Engineer: The target is Stress-response A/B barrel domain-containing protein: MPQNYFMVRHIVFLKYQGLLNQADQDEVVREVKSQLELLPAIIPGIDFFEVHHVLPIDGSSPDLVIVSEFADMDALKAYLFHPAHLAFVEWNKDKCPKIAAADSLI

The starting nanobody, numbered sequentially like the target, is: EVQLVESGGGLVQPGGSLTLSCAASGSIFSEMDFAWYRQAPGKKRELVAGIEDGGDTTYMDSVKGRFTISRDNAKNSVYLQMNSLRAEDTAVYYCAAFDFLDDNSVYWGQGTLVTVSS

Predicted complex (target, then binder):
Amino acid sequence: MPQNYFMVRHIVFLKYQGLLNQADQDEVVREVKSQLELLPAIIPGIDFFEVHHVLPIDGSSPDLVIVSEFADMDALKAYLFHPAHLAFVEWNKDKCPKIAAADSLI
Amino acid sequence: EVQLVESGGGLVQPGGSLTLSCAASGSIFSEMDFAWYRQAPGKKRELVAGIEDGGDTTYMDSVKGRFTISRDNAKNSVYLQMNSLRAEDTAVYYCAAFDFLDDNSVYWGQGTLVTVSS
């Protein structure tokens, strides 16, 4: 049997948690997406990183999904501990906080 | 809310050792992840070492074998044992606390200065 190497897929859902009207809420969501998209240029060791608007199937749907991939768990941990990631977390806490995350081998 | 107080910084000769301490106040210390960061003059803040609630550790390459991060849940404290110190280790060292499961809050200490000089 050939030797297989598994990567780690890291998926995160974000949802706006404020009281602004729809137009202002949409602007916050767009800004959060834009700030996330800066991270791959700052943080090494990310093999795949995309941020997408989530289709609004019902009122519980998230606003954004992050789909990312890392070579192994150590690379994922380096991303999570990275100061740029922590700065985003703090900036984002009153905007579109994380509501769910999942990690899988692929 | 979590509050973090660092201590143990100071002036040390090259090749010397220091132990930094980070005392945390808060009800959920054992569920949090901790890390030490440092910022030298004119440089960006960088990760030095991290420790998860389960005890797994991460180190930047330049400190592997010289620095050891540890935690004592009974004392609500995180430590950084720094051995074989070099001039390039001179920086303000910061303790940070966060929870990867929640991932919505980060808490920082005020920093402690480490100066390695002949």
């Amino acid at each position: 049997m050939p030797q297989n190497y598994f990567m780690v897929r890291h998926i995160v859902f974000l949802k706006y948690q404020g009281l602004l009207n729809q137009a202002d809420q949409d602007e916050v969501v767009r800004e959060v997406k834009s700030q996330l998209e800066l991270l791959p240029a700052i943080i090494p060791g990310i093999d795949f990183f995309e941020v997408h608007h989530v289709l609004p199937i019902d009122g519980s749907s998230p606003d954004l999904v992050i789909v990312s991939e890392f070579a192994d768990m150590d690379a994922l941990k380096a991303y999570l501990f990275h100061p740029a990631h922590l700065a985003f977390v703090e900036w984002n806490k009153d905007k579109c906080p994380k509501i769910a995350a999942a990690d899988s081998l692929i | 809310e979590v509050q973090l107080v660092e201590s143990g910084g100071g002036l040390v000769q090259p090749g010397g050792s220091l132990t930094l301490s980070c005392a945390a106040s808060g009800s959920i210390f054992s569920e949090m992840d901790f890390a030490w960061y440092r910022q030298a003059p004119g440089k960006k803040r960088e990760l030095v070492a991290g420790i998860e609630d389960g005890g797994d550790t991460t180190y930047m390459d330049s400190v592997k074998g010289r620095f050891t991060i540890s935690r004592d849940n009974a004392k609500n404290s995180v430590y950084l044992q720094m051995n074989s110190l070099r001039a390039e280790d001179t920086a303000v060292y910061y303790c940070a606390a966060f929870d990867f499961l929640d991932d919505n809050s980060v808490y920082w200490g005020q920093g402690t200065l480490v100066t390695v000089s002949s």

Analyst: Every structure and binding outcome here comes from computation rather than experiment.

Engineer: I51Y/D103Y in the binder: keep or toss?

Analyst: Toss; predicted binding worsens. In the starting design, I51 in CDR2 grazes target F81, while D103 in CDR3 forms a salt bridge with target K98. Tyrosine adds bulk at both sites and cannot supply that charge, but the variant has no reliable pose, and neither mutation can be blamed alone.

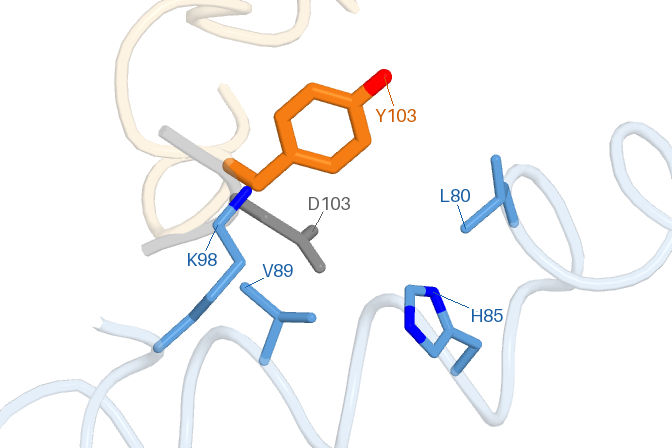
D103Y, with the old side chain gray, the new one orange, and target L80, H85, V89 and K98 blue. Throughout, dashed lines are the polar contacts of just the one model drawn; the text goes by what most predictions agree on, which may be fewer bonds.

Engineer: In the model, does F100Y/D103N tighten or loosen the complex?

Analyst: It loosens it greatly, leaving no dependable pose. Binder F100 in CDR3 normally rests against target L80 and F81, where an added hydroxyl may be hard to accommodate. D103N also removes the charge facing target K98, so the effects are entangled.

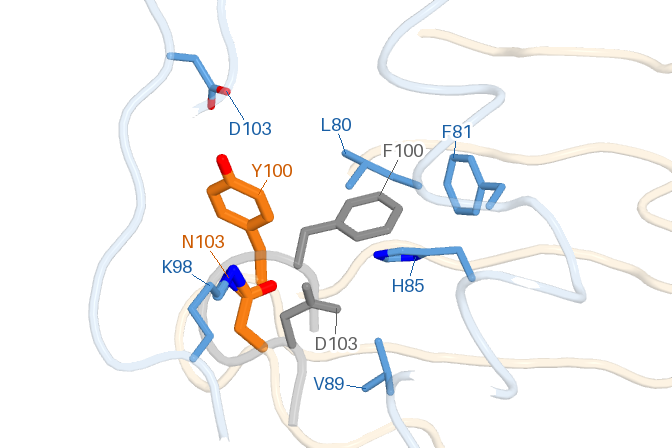
F100Y/D103N near target L80, F81, H85, V89 and K98.

Engineer: If the baseline acquires D102N, which way would binding move?

Analyst: Sharply downward, the prediction says. This CDR3 aspartate only brushes target K98, and the variant cannot be placed confidently. Losing a negative charge near lysine might matter, but so faint a contact doesn't explain so large a drop.

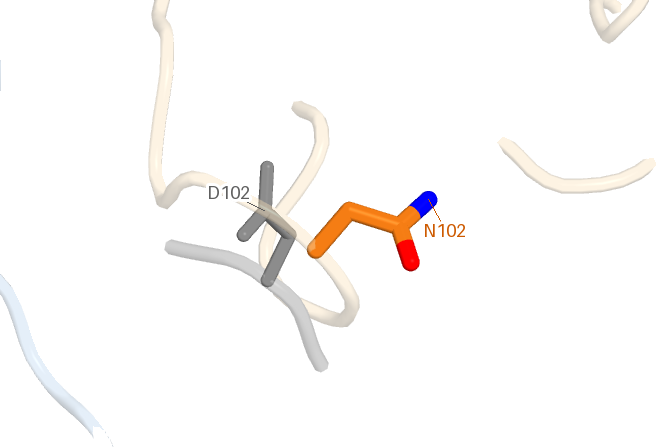
D102N laid onto the earlier design's pose, with no target residue close enough to draw.

Engineer: How would you describe the impact of N104T?

Analyst: Negative, by prediction. N104 in CDR3 lies against target P97 and hydrogen-bonds to the backbone of target K98. Threonine branches close to the main chain and may suit this loop's shape poorly, though there is no trustworthy pose to check.

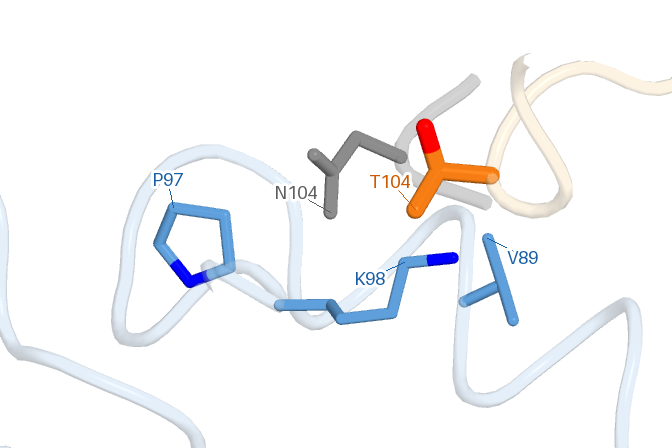
N104T beside target V89, P97 and K98.

Engineer: Keep or toss F98I?

Analyst: Keep; predicted binding improves, making this the baseline. Isoleucine at this CDR3 position touches target F81 and L86, as phenylalanine does. Binder D33, E52 and T58 now reach target F81, although binder F100 loses that contact and D103 loses its salt bridge to target K98. The smaller hydrophobe may let the binder settle more closely around the target's ring.

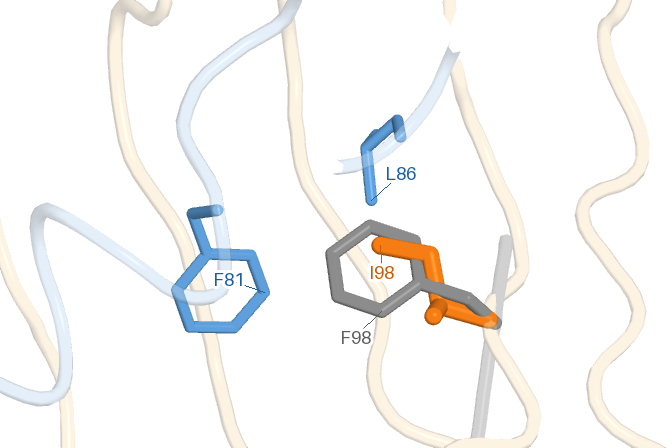
F98I with target F81 and L86.

Engineer: Does D102P tighten or loosen the modelled complex?

Analyst: It loosens it. The aspartate has no persistent target contact in this baseline, and proline only skims target K98. Farther along CDR3, S105 loses a hydrogen bond to target K93, suggesting that position 102 influences how the loop sits.

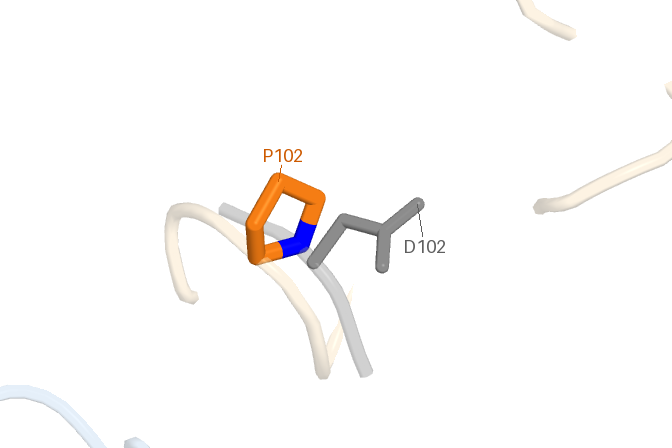
D102P, with no target residue within drawing range.

Engineer: Suppose the baseline takes on A35E/F100Y. Where does binding go?

Analyst: Far downward in the model, with no credible pose. A35 in CDR1 touches target F81, while binder F100 meets target L80, H85 and L86 and bonds through its backbone to K98. Both mutations bring polar groups to a largely hydrophobic patch, which is probably costly. F100Y now features in two large losses, but never alone.

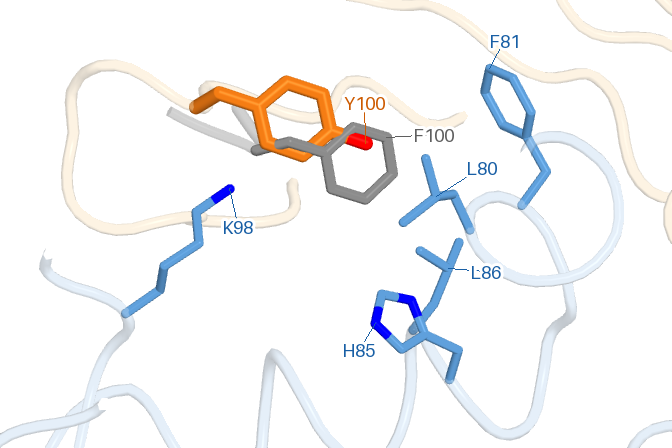
F100Y laid onto the earlier design's pose, with target L80, F81, H85, L86 and K98.

Engineer: What impact does T58I have?

Analyst: A positive one, as computed, so it joins the baseline. Threonine at this CDR2 position contacts only target F81; isoleucine reaches K77 and A78 too. Broader nonpolar packing along that helix plausibly outweighs a lost contact between binder N104 and target K98.

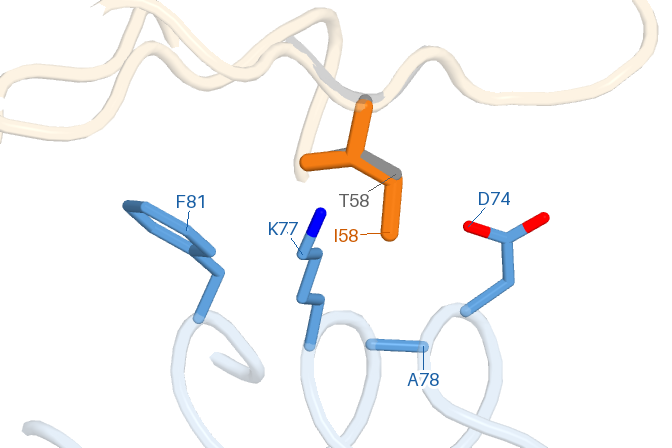
T58I alongside target D74, K77, A78 and F81.

Engineer: A35M/S105W: keep or toss?

Analyst: Toss; predicted binding is much worse, and the pose is uncertain. Methionine may crowd target F81 where alanine fits, while tryptophan replaces the CDR3 hydroxyl that bonds to target K93. Either or both could be responsible.

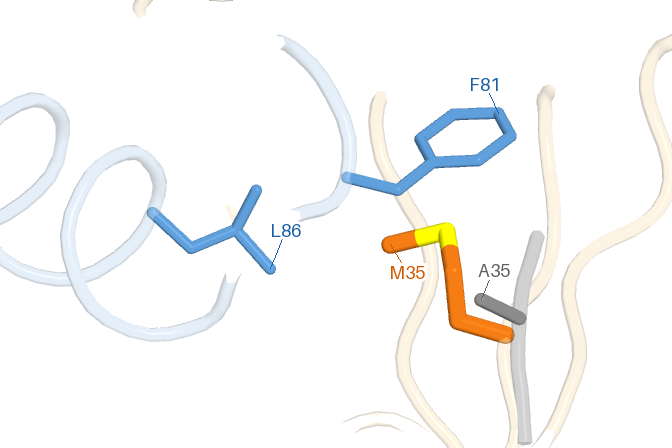
A35M near target F81 and L86.

Engineer: Is the modelled complex tighter or looser with G50S?

Analyst: Looser. G50 in CDR2 hardly touches target F81, whereas serine presses against it. Meanwhile, binder I58 loses target A78 and F81, and binder F100 loses target L86. Even a small side chain here seems to take space that its neighbours' packing depends on.

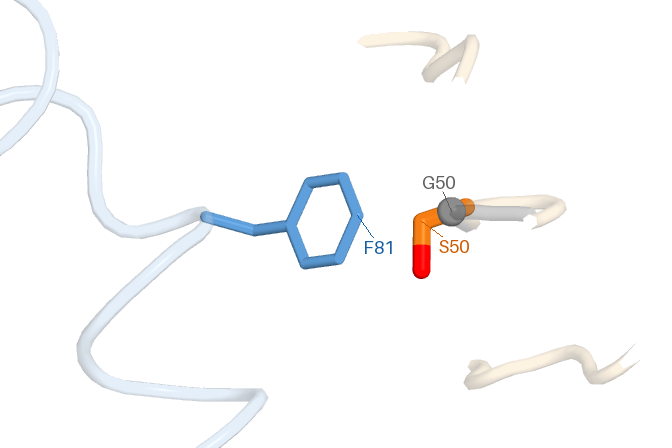
G50S next to target F81.

Engineer: If we add L101G/N104P, which direction would binding move?

Analyst: Upward, by prediction, and both enter the baseline. L101 in CDR3 only grazes target K98, but glycine makes a backbone hydrogen bond to it. Proline gives up asparagine's contact with target P97 and bond to K98, instead nestling against V89 and K98 with a backbone bond to K93. Binder D102 now touches target I99, and binder D103 gains a backbone bond and a salt bridge to target K93. Flexible glycine and rigid proline may reshape the loop together; this variant cannot divide the credit.

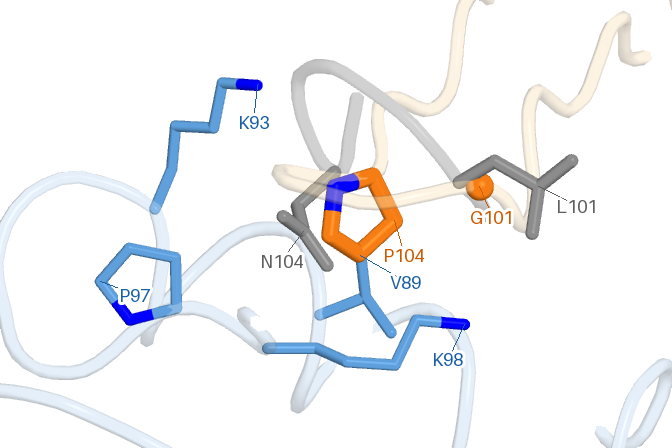
L101G/N104P with target V89, K93, P97 and K98.

Engineer: How would you describe the effect of D99N?

Analyst: Negative, in the model. Neither residue holds a target contact, yet the rest of CDR3 shifts. Binder F100 gains target H85, but D102 leaves target I99, D103 loses a backbone bond with target K98, and S105 loses its bond to target K93. The aspartate may support the loop's shape from within.

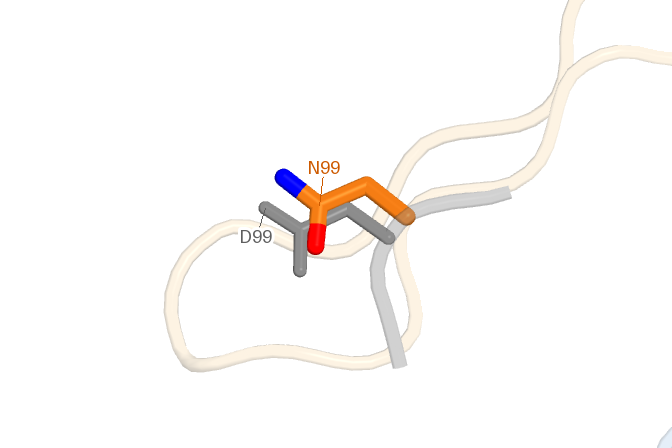
D99N, with no target residue near enough to show.

Engineer: Keep or toss D103N by itself?

Analyst: Either; predicted binding is about the same, so the baseline retains D103. Asparagine loses the salt bridge to target K93 but preserves the backbone bonds to target K93 and K98. The charge appears dispensable in this version of the loop.

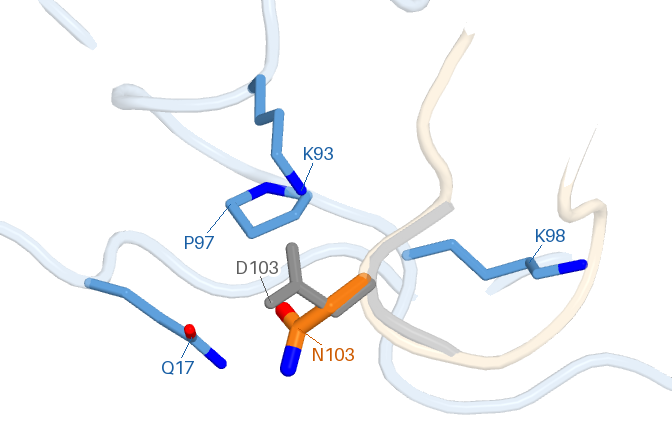
D103N among target Q17, K93, P97 and K98.

Engineer: Does D33W tighten or loosen things?

Analyst: Neither; modelled binding hardly changes, and D33 stays. This CDR1 aspartate touches target F81, and tryptophan adds L80. However, binder F100 trades target F81 and L86 for H85, and binder P104 loses target V89, so gains and losses may cancel.

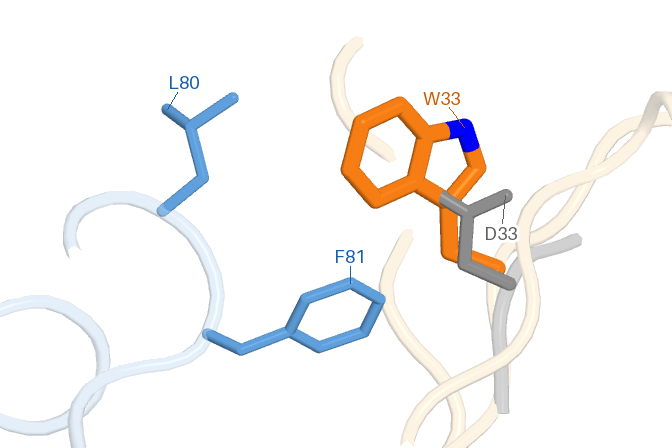
D33W beside target L80 and F81.

Engineer: Were the baseline to acquire D56E, where would binding move?

Analyst: Probably nowhere; the prediction is flat, and D56 remains. Both acids form a salt bridge from CDR2 to target K77, whose flexible side chain presumably accommodates either length.

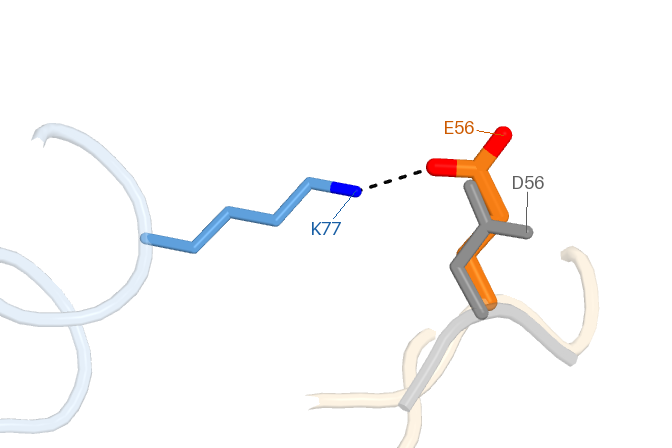
D56E with target K77.

Engineer: And the impact of D103E?

Analyst: Negligible, as computed, so it isn't carried forward. Glutamate keeps the backbone bond with target K98 and adds contact with P97, but it loses its links to target K93, as do binder P104 and S105. The K98 backbone pairing, shared by aspartate, asparagine and glutamate, may matter more than the side chain.

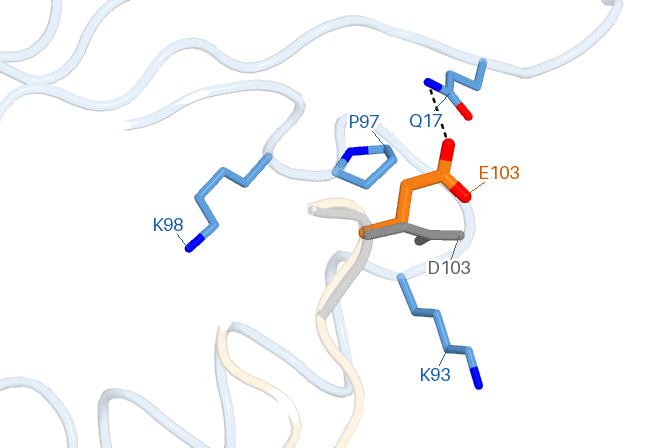
D103E near target Q17, K93, P97 and K98.

Engineer: G101L: keep or toss?

Analyst: Toss; predicted binding worsens. Restoring leucine removes this position's backbone bond to target K98. Binder F100 also loses target F81, D102 loses target I99, and D103 loses its backbone bond to target K93. Glycine therefore contributes when P104 is present, perhaps by allowing a turn that leucine resists.

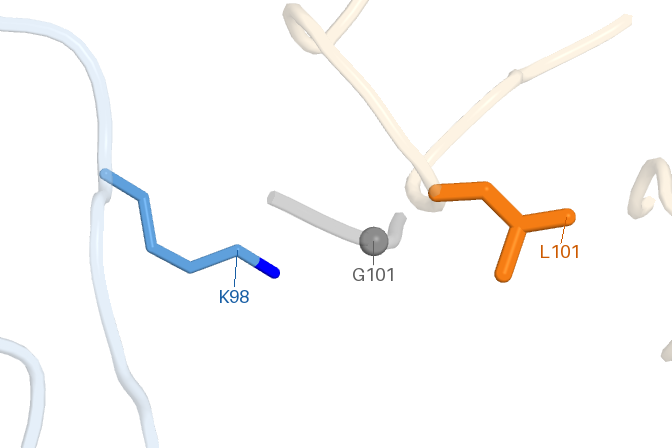
G101L beside target K98.

Engineer: Which design comes out best overall?

Analyst: The one carrying T58I/F98I/L101G/N104P, predicted to bind far better than the start: EVQLVESGGGLVQPGGSLTLSCAASGSIFSEMDFAWYRQAPGKKRELVAGIEDGGDTIYMDSVKGRFTISRDNAKNSVYLQMNSLRAEDTAVYYCAAIDFGDDPSVYWGQGTLVTVSS

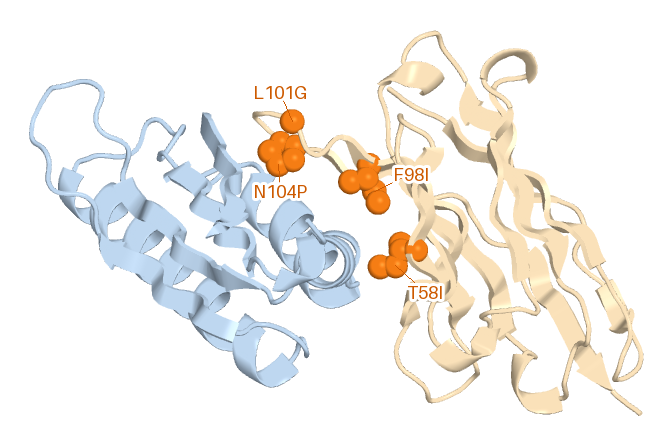
The whole final complex, with the target pale blue, the binder pale orange, and side chains that differ from the start as orange spheres.

Engineer: So what does this target want from a binder?

Analyst: The predictions favor a close, mostly hydrophobic fit around target F81 and L86, built from binder A35, I58, I98, F100 and V106 with framework Y37, L47 and W108. Isoleucine is preferred to threonine at 58 and phenylalanine at 98, and glycine to serine at 50. Binder acids at 52 and 56 pair with target K77, with either length tolerated at 56.

They also favor a CDR3 whose backbone bonds to target K93 and K98, here with G101 alongside P104. Binder positions 33 and 103 allow some variation, but D99 and D102 are best retained despite their sparse contacts. Added bulk or polarity at binder 35 and 100, tyrosines at 51 and 103, and tryptophan at 105 look worth avoiding, though that evidence comes only from paired mutations.